# Editing a nanobody against a bacterial YcfA family protein

The target is a bacterial YcfA family protein, or possibly one domain of it.

Target sequence: MSPRLPNITAKEAASAFAKAGFKLVGQRGSHARMKNAEGVQIVIPMHTGDIKRPLLKAAIKQAGLTETEFRKLL

Starting nanobody, numbered sequentially along the chain: QVQLQESGGGLVQAGDSLRLSCAASGRTSSLGYMGWFRQAPGKEREFVAASYWLTQYADSVKGRFTISRNNAKNTVYLQMNSLKPEDTAVYYCVAADKDGDVEISRPSDYDYWGQGTQVTVSS

A model of the two together, with the target as the first chain:
Amino acid sequence: MSPRLPNITAKEAASAFAKAGFKLVGQRGSHARMKNAEGVQIVIPMHTGDIKRPLLKAAIKQAGLTETEFRKLL
Amino acid sequence: QVQLQESGGGLVQAGDSLRLSCAASGRTSSLGYMGWFRQAPGKEREFVAASYWLTQYADSVKGRFTISRNNAKNTVYLQMNSLKPEDTAVYYCVAADKDGDVEISRPSDYDYWGQGTQVTVSS
Repeated sequence: MSPRLPNITAKEAASAFAKAGFKLVGQRGSHARMKNAEGVQIVIPMHTGDIKRPLLKAAIKQAGLTETEFRKLL
Repeated sequence: QVQLQESGGGLVQAGDSLRLSCAASGRTSSLGYMGWFRQAPGKEREFVAASYWLTQYADSVKGRFTISRNNAKNTVYLQMNSLKPEDTAVYYCVAADKDGDVEISRPSDYDYWGQGTQVTVSS
């Protein structure tokens, strides 16, 4: 099994989620919340540098996407 | 603690552009989101745009308005292109402390408000 998910920043991840229909709705501290039209909500930790891979994978799963689907939005 | 001062409002014709500025002073290092709300006569205050780590616009202005920030000057700008009569409103600069929990479109979650600047778009 090979890794398919590149290292990306939180802003790059948020841009990809925007392409999947998610919009920023709020933020608590460094944690941004995005929501799509169906009411699905995800959380993205906003820090300098690349988002930690386990956090990115959790956000992708919360969004209801496969990693393959998410990668196509980068 | 933090004071916000808007400038750049005025009377323009439909299709024109206008740029609003908002300068923050005081303990500006505590600020997270900065942005803009507007209120037309007889209507509720309406979210326009806000920016911090991420940027969001109201659907009604997306593609026409651009928010930008100069963090070194603690200033936020709103470039308003392709203005329409329905954009007529008092525009308020807003800011929220970075420690707070912010729903980006909720007026009561913003800690600081400017006095407002009138934008009037005639047809």

All the structures and outcomes below come from computation, and none has been checked in the lab.

## 1. E103→G

The first edit, E103→G, removed a side chain in the binder's CDR3 that formed a salt bridge with the target's R33.

Predicted affinity decreased, and the starting design stayed in place. The calculation found no reliable binding pose. Glycine leaves no side chain to face R33 and makes a backbone more flexible, which may have unsettled the loop.

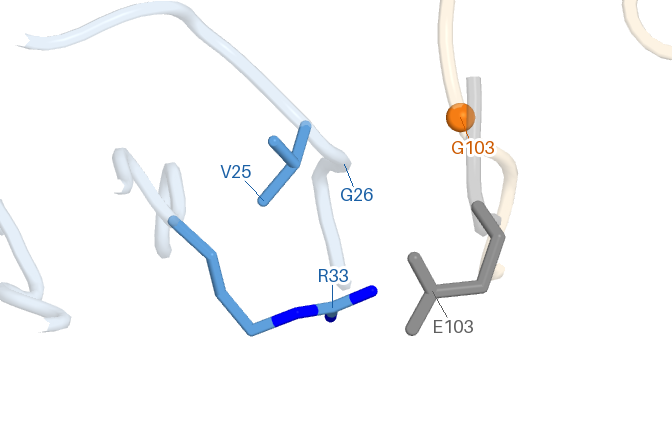
E103→G beside the target's V25, G26 and R33, with the old side chain in gray, the new one in orange and target residues in blue. Dashes in these pictures mark polar contacts in a single prediction; the discussion ignores those that don't recur across predictions.

## 2. Y52→F and V102→Q

In the binder's CDR2, Y52 only grazed the target's Q27, while V102 in CDR3 made a backbone-to-backbone hydrogen bond with the same residue. This design combined Y52→F with V102→Q.

The calculation disfavored the pair and could not place the binder with confidence. Glutamine can make the same backbone bond, but valine is more inclined to an extended shape that may support it. Either edit could have been responsible.

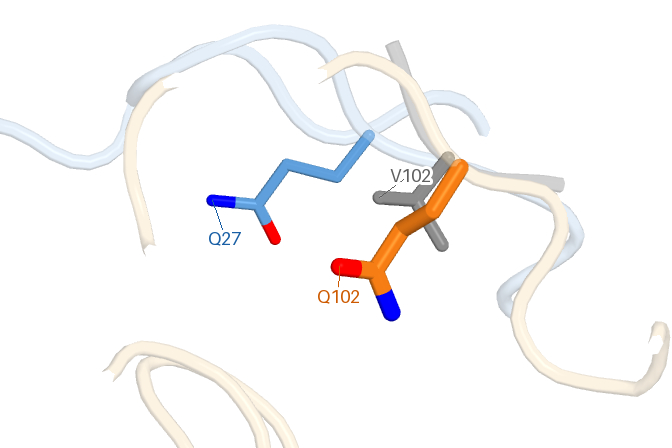
V102→Q, shown with the target's Q27.

## 3. E103→W

With E103→W, the binder's salt-bridge partner for the target's R33 became a large aromatic residue.

This design was expected to be a weaker binder than the start. Its pose was uncertain. Tryptophan can stack against arginine, but this spot may be too tight or too polar for so large a ring.

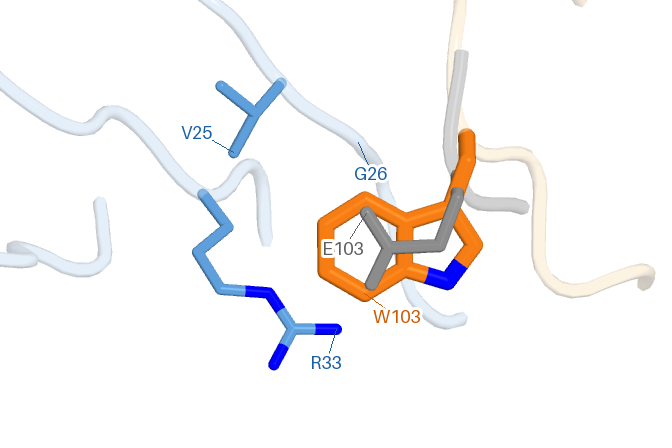
E103→W near the target's V25, G26 and R33.

## 4. Y52→A

Y52→A cut away the binder ring that lay in slight contact with the target's Q27.

The edit was predicted to be tolerated, with no clear gain, and was not kept. A52 made no lasting contact, and its neighbors rearranged. The binder's W53 picked up the target's A10, K11 and A14 but left H47, while the binder's Y33 and L54 lost the target's L24 and M46, respectively. Gains and losses may have canceled out.

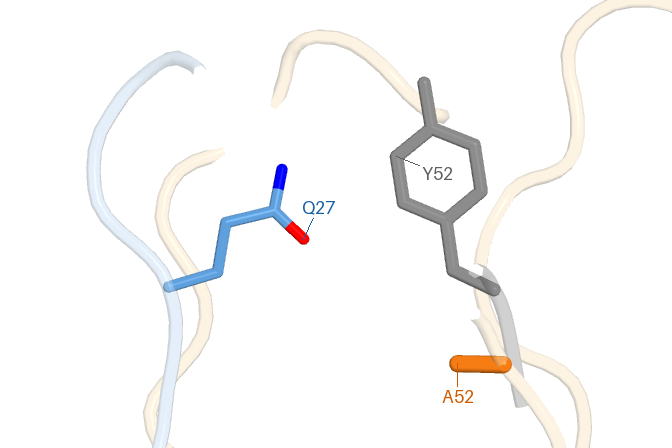
Y52→A, with the target's Q27.

## 5. Y52→D

Y52→D put a short, negatively charged side chain in place of the binder tyrosine that brushed the target's Q27.

It came out behind the starting design in the prediction, with no dependable pose. Since alanine had been tolerated, losing the ring was unlikely to be the whole explanation. A charge may be hard to accommodate here without a partner.

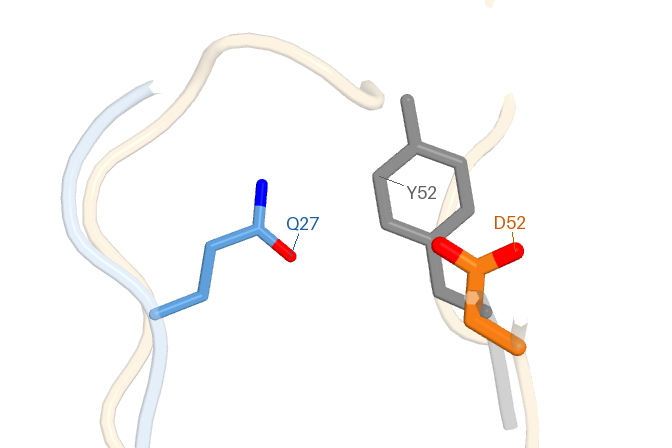
Y52→D and the target's Q27.

## 6. W53→E

The binder's W53, in CDR2, rested against the target's M46, H47 and T48. W53→E exchanged this broad ring for a flexible acidic side chain.

Predicted affinity increased sharply, making this the best design so far. E53 kept the contact with M46 and formed a hydrogen bond to the target's Q27. Glutamate seems to suit both neighbors: its carbon stem can lie against methionine while its carboxylate accepts a hydrogen bond. That apparently mattered more than covering H47 and T48.

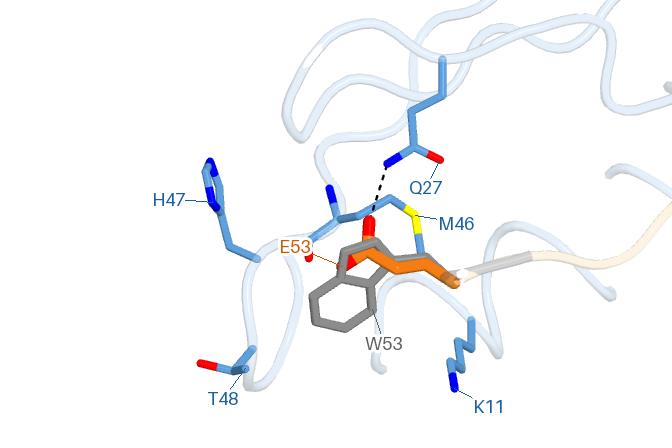
W53→E among the target's K11, Q27, M46, H47 and T48.

## 7. Y52→F and D59→F

On top of E53, this design paired Y52→F with D59→F. The binder's Y52 lightly touched the target's Q27, and its D59, also in CDR2, formed a salt bridge with the target's K23.

The pair was predicted to be damaging and was dropped. F52 grazed Q27 as tyrosine had, but F59 found no stable contact, and the binder's Q56 also lost hold of K23. Weakened contact with that lysine was a plausible cause, although Y52→F may have contributed.

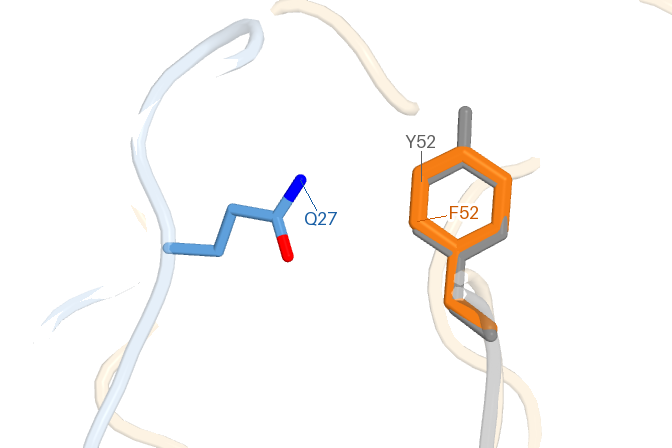
Y52→F, drawn with the target's Q27.

## 8. Y33→F and I104→L

The binder's Y33, in CDR1, lay against the target's L24 and Q27 and hydrogen-bonded to Q27. Its I104, in CDR3, nestled against the target's L24 and V25 and made a backbone-to-backbone hydrogen bond with V25. The edits were Y33→F and I104→L.

The calculation favored this combination, and it became the best design so far, with E53 retained. F33 kept both packing contacts but lost the hydrogen bond, while L104 reproduced the contacts of isoleucine. The binder's Y52 also settled more closely against Q27. With E53 already bonding to Q27, the hydroxyl of Y33 may have been dispensable, but the gain could not be assigned to either edit alone.

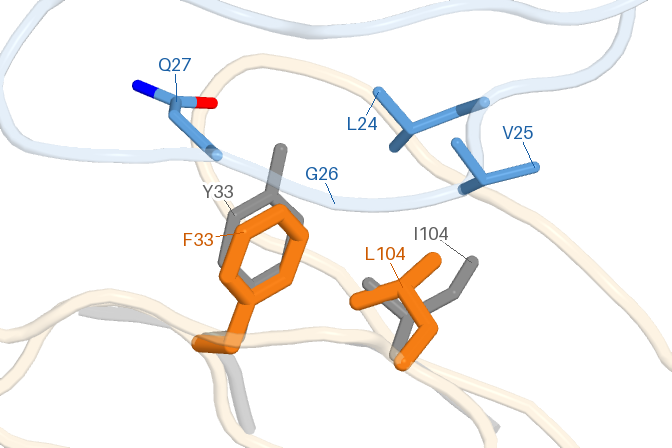
I104→L and Y33→F along the target's L24, V25, G26 and Q27.

## 9. E53→I

E53→I placed a branched hydrophobic residue where the binder's glutamate touched the target's M46 and hydrogen-bonded to Q27.

Predicted affinity fell relative to the best design so far. I53 still met M46, but the hydrogen bond disappeared, as did the packing of the binder's Y52 against Q27. Tryptophan and isoleucine both reached M46 and both did less well than glutamate, suggesting that the polar link to Q27 was what counted.

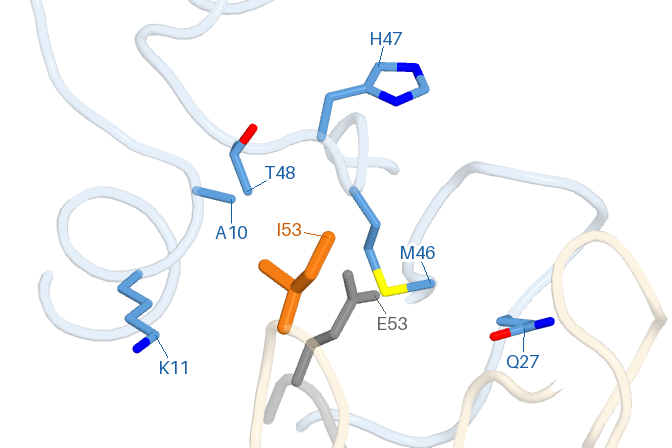
E53→I with the target's A10, K11, Q27, M46, H47 and T48.

## 10. L54→F and V102→A

This design combined L54→F and V102→A. The binder's L54, in CDR2, sat among the target's K11, A14, L24 and M46. Its V102 used its backbone to hydrogen-bond with the target's Q27 backbone and with R33.

The result was expected to be a much weaker binder. F54 kept all of leucine's partners and added the target's A32, while A102 kept the bond to Q27 but lost the one to R33. The binder's Y52 also slipped away from Q27. The larger ring may have crowded its site, or alanine may have loosened CDR3.

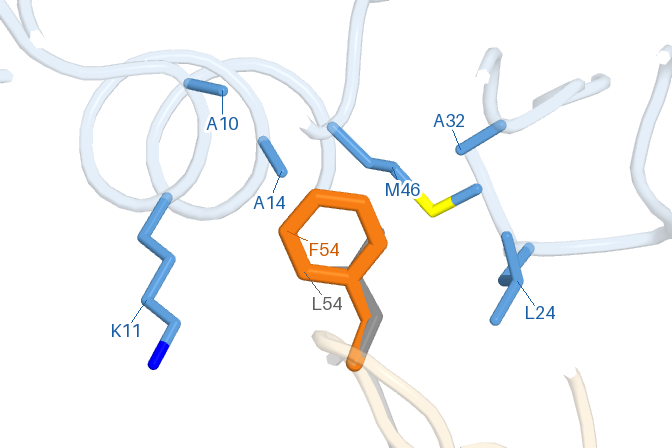
L54→F amid the target's A10, K11, A14, L24, A32 and M46.

## 11. L54→Y and V102→P

L54→Y and V102→P changed the same two binder residues: the leucine set among the target's K11, A14, L24 and M46, and the valine whose backbone bonded to Q27 and R33.

Predicted affinity dropped steeply, and no trustworthy pose emerged. Proline lacks a backbone NH and restricts the chain's shape, which could disrupt pairing with the target's strand. Tyrosine also brought bulk and a hydroxyl to a largely nonpolar site. Their effects could not be separated.

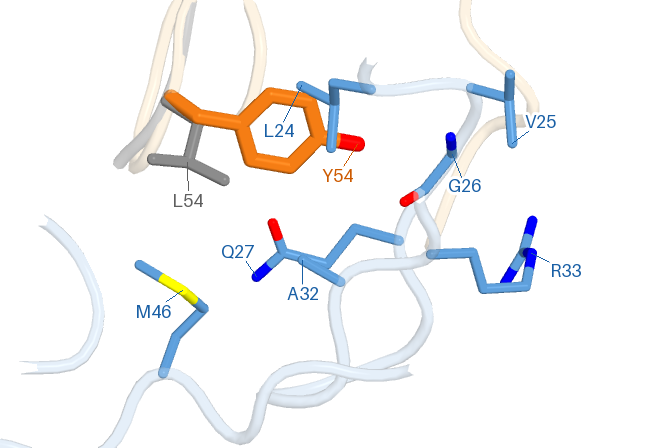
L54→Y laid onto the earlier design's pose, with the target's L24, V25, G26, Q27, A32, R33 and M46.

## 12. G100→E and E103→D

The binder's G100, in CDR3, skimmed the target's Q27, R28 and G29, and its E103 formed the salt bridge with R33. The edits here were G100→E and E103→D.

This design came out behind in the prediction. E100 remained in only light contact, and the shorter D103 lost the salt bridge, just brushing the target's V25, G26 and R33. The binder's D101 gained a salt bridge with the target's R28. The cost may have come from aspartate's poor reach or from losing a glycine that helped the loop turn.

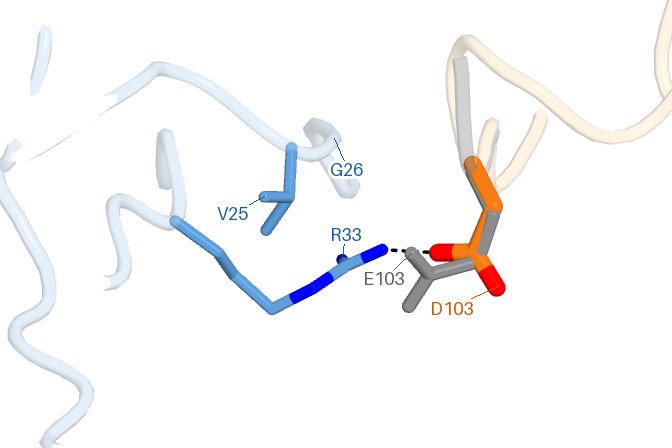
E103→D beside the target's V25, G26 and R33.

## 13. L54→W and L104→F

L54→W and L104→F made two binder leucines aromatic. L54 contacted the target's K11, A14, L24 and M46, while L104 lay against L24 and V25 and bonded to the V25 backbone.

The calculation strongly disfavored the design and left its binding position unresolved. Both leucines touched the target's L24, so enlarging them together may have overfilled the space around it.

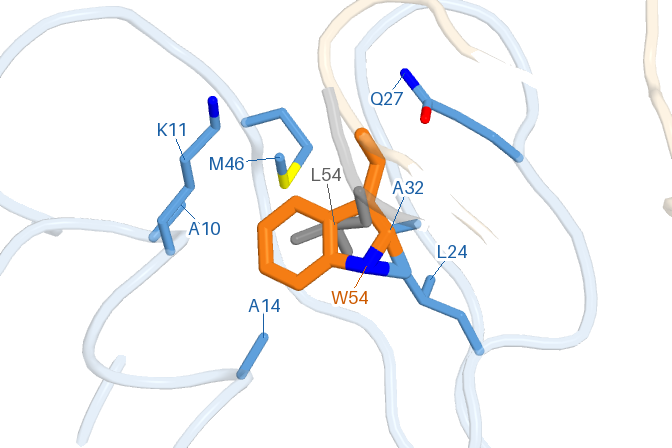
L54→W with the target's A10, K11, A14, L24, Q27, A32 and M46.

## 14. F33→P and Y57→A

The binder's F33 rested on the target's L24 and Q27, whereas its Y57, in CDR2, had only a glancing contact with K23. This design carried F33→P and Y57→A.

The pair was predicted to be highly damaging. There was no convincing pose to inspect. Proline was the likelier culprit, since it removed a well-placed ring and could distort the backbone, but neither edit was tested alone.

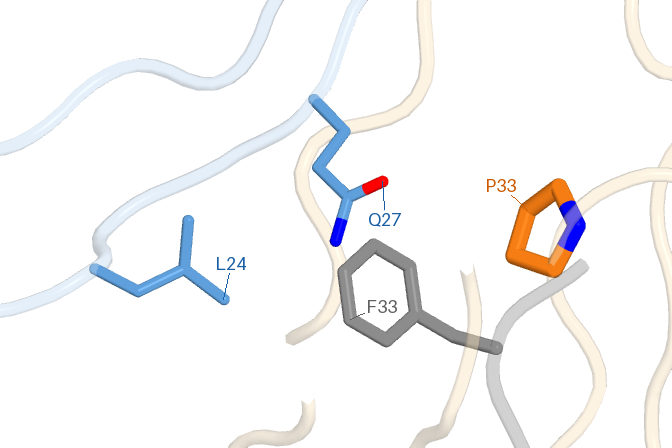
F33→P next to the target's L24 and Q27.

## 15. E103→N

E103→N replaced the binder's charged partner for the target's R33 with a shorter, neutral amide.

Predicted affinity was essentially unchanged, and the best design so far kept its glutamate. N103 made only faint contact with the target's V25, G26 and R33. The salt bridge therefore seemed dispensable, at least in this version of the binder, and its loss alone probably did not explain the other results at this position.

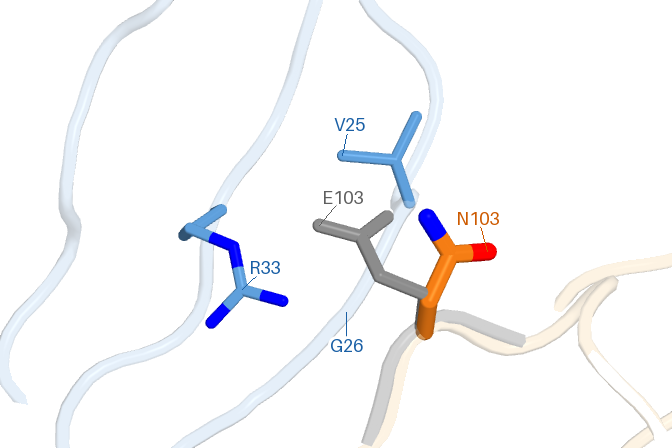
E103→N near the target's V25, G26 and R33.

## 16. Y57→I and L104→I

Y57→I changed the binder residue that grazed the target's K23. Alongside it, L104→I restored the starting residue at the position that met the target's L24 and V25.

The design came out about level in the prediction and was not adopted. I57 had no persistent contact, I104 kept leucine's packing and backbone bond, and the binder's Q56 gained a hydrogen bond to the target's L24 backbone. Leucine and isoleucine looked interchangeable here, hinting that Y33→F had mattered more in design 8.

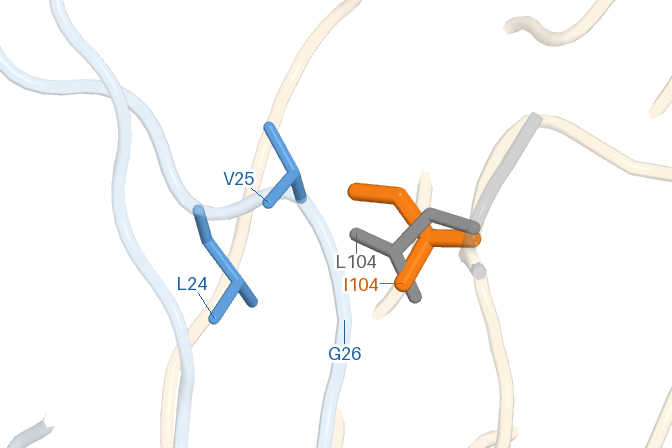
L104→I against the target's L24, V25 and G26.

## 17. Q56→F and G100→Y

Q56→F and G100→Y introduced a ring into each of two binder loops. Q56 had lain against the target's K23 and L24, and G100 had passed lightly over Q27, R28 and G29.

Predicted affinity decreased greatly, and the complex could not be modeled with confidence. Phenylalanine may have fitted poorly beside the lysine, or tyrosine may have strained a bend that suited glycine.

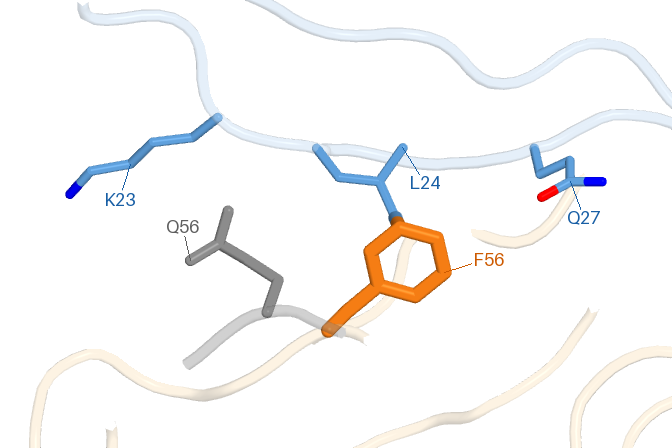
Q56→F with the target's K23, L24 and Q27.

## 18. Y57→N

Y57→N swapped the binder tyrosine at the fringe of the target's K23 for a small polar residue.

The calculation had no clear preference, so tyrosine stayed. N57 made no consistent contact, and the binder's Q56 again gained a hydrogen bond to the target's L24 backbone. Position 57 appeared to contribute little directly.

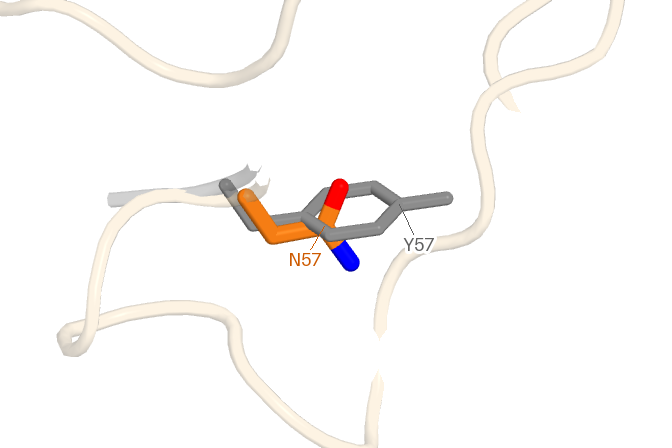
Y57→N, with no target residue close enough to be drawn.

## 19. K98→R

The binder's K98, in CDR3, made marginal contact with the target's G29. K98→R kept its positive charge while broadening the tip of the side chain.

The edit was predicted to be neutral and was not kept. R98 touched G29 just as lightly, so it probably had little to add.

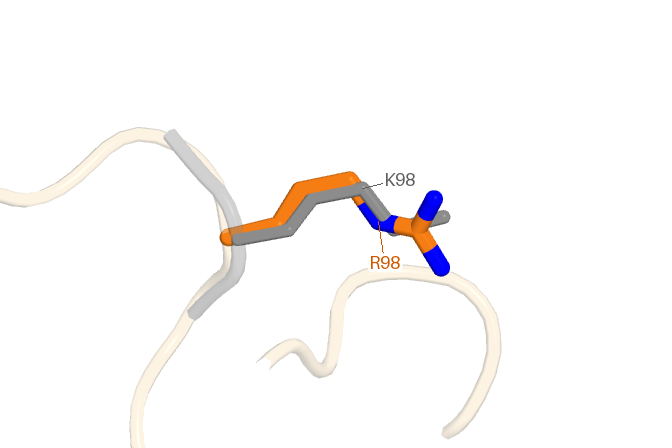
K98→R, with no target residue near enough to show.

## What this target wants from a binder

The best design overall was design 8, carrying Y33→F, W53→E and I104→L. It came out far ahead of the start in the prediction, with a confidently modeled interface.

Final sequence: QVQLQESGGGLVQAGDSLRLSCAASGRTSSLGFMGWFRQAPGKEREFVAASYELTQYADSVKGRFTISRNNAKNTVYLQMNSLKPEDTAVYYCVAADKDGDVELSRPSDYDYWGQGTQVTVSS

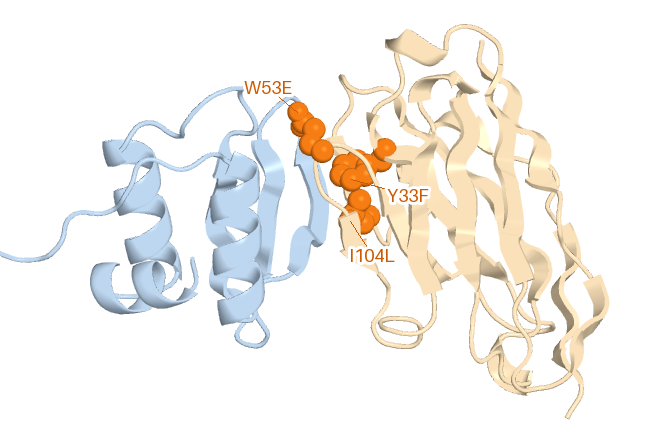
The whole final complex, with the target in pale blue, the binder in pale orange and the side chains that differ from the start as orange spheres.

The predictions favored a binder that gripped the target's strand from K23 to R28. The binder's V102 and L104 paired with the backbone at Q27 and V25, while F33, L54, Q56 and L104 gathered around the target's L24. The preferred side chains were phenylalanine at binder position 33, leucine at 54, glutamine at 56, valine at 102, and leucine or isoleucine at 104.

The clearest single preference was for glutamate at binder position 53, which hydrogen-bonded to the target's Q27 while touching M46 and outperformed both hydrophobic residues tried there. Acidic residues also met the target's positive charges, with D59 facing K23, and D101 and E103 facing R33, although asparagine was tolerated at 103. Binder positions 57 and 98 accepted the single or mild changes of designs 16, 18 and 19.

The predictions argued against aspartate at binder position 52, and glycine or tryptophan at 103. Designs with aromatic rings at 54, 56, 59, 100 or 104, or proline at 33 or 102, were also disfavored, though each of those edits came with another and cannot be blamed alone.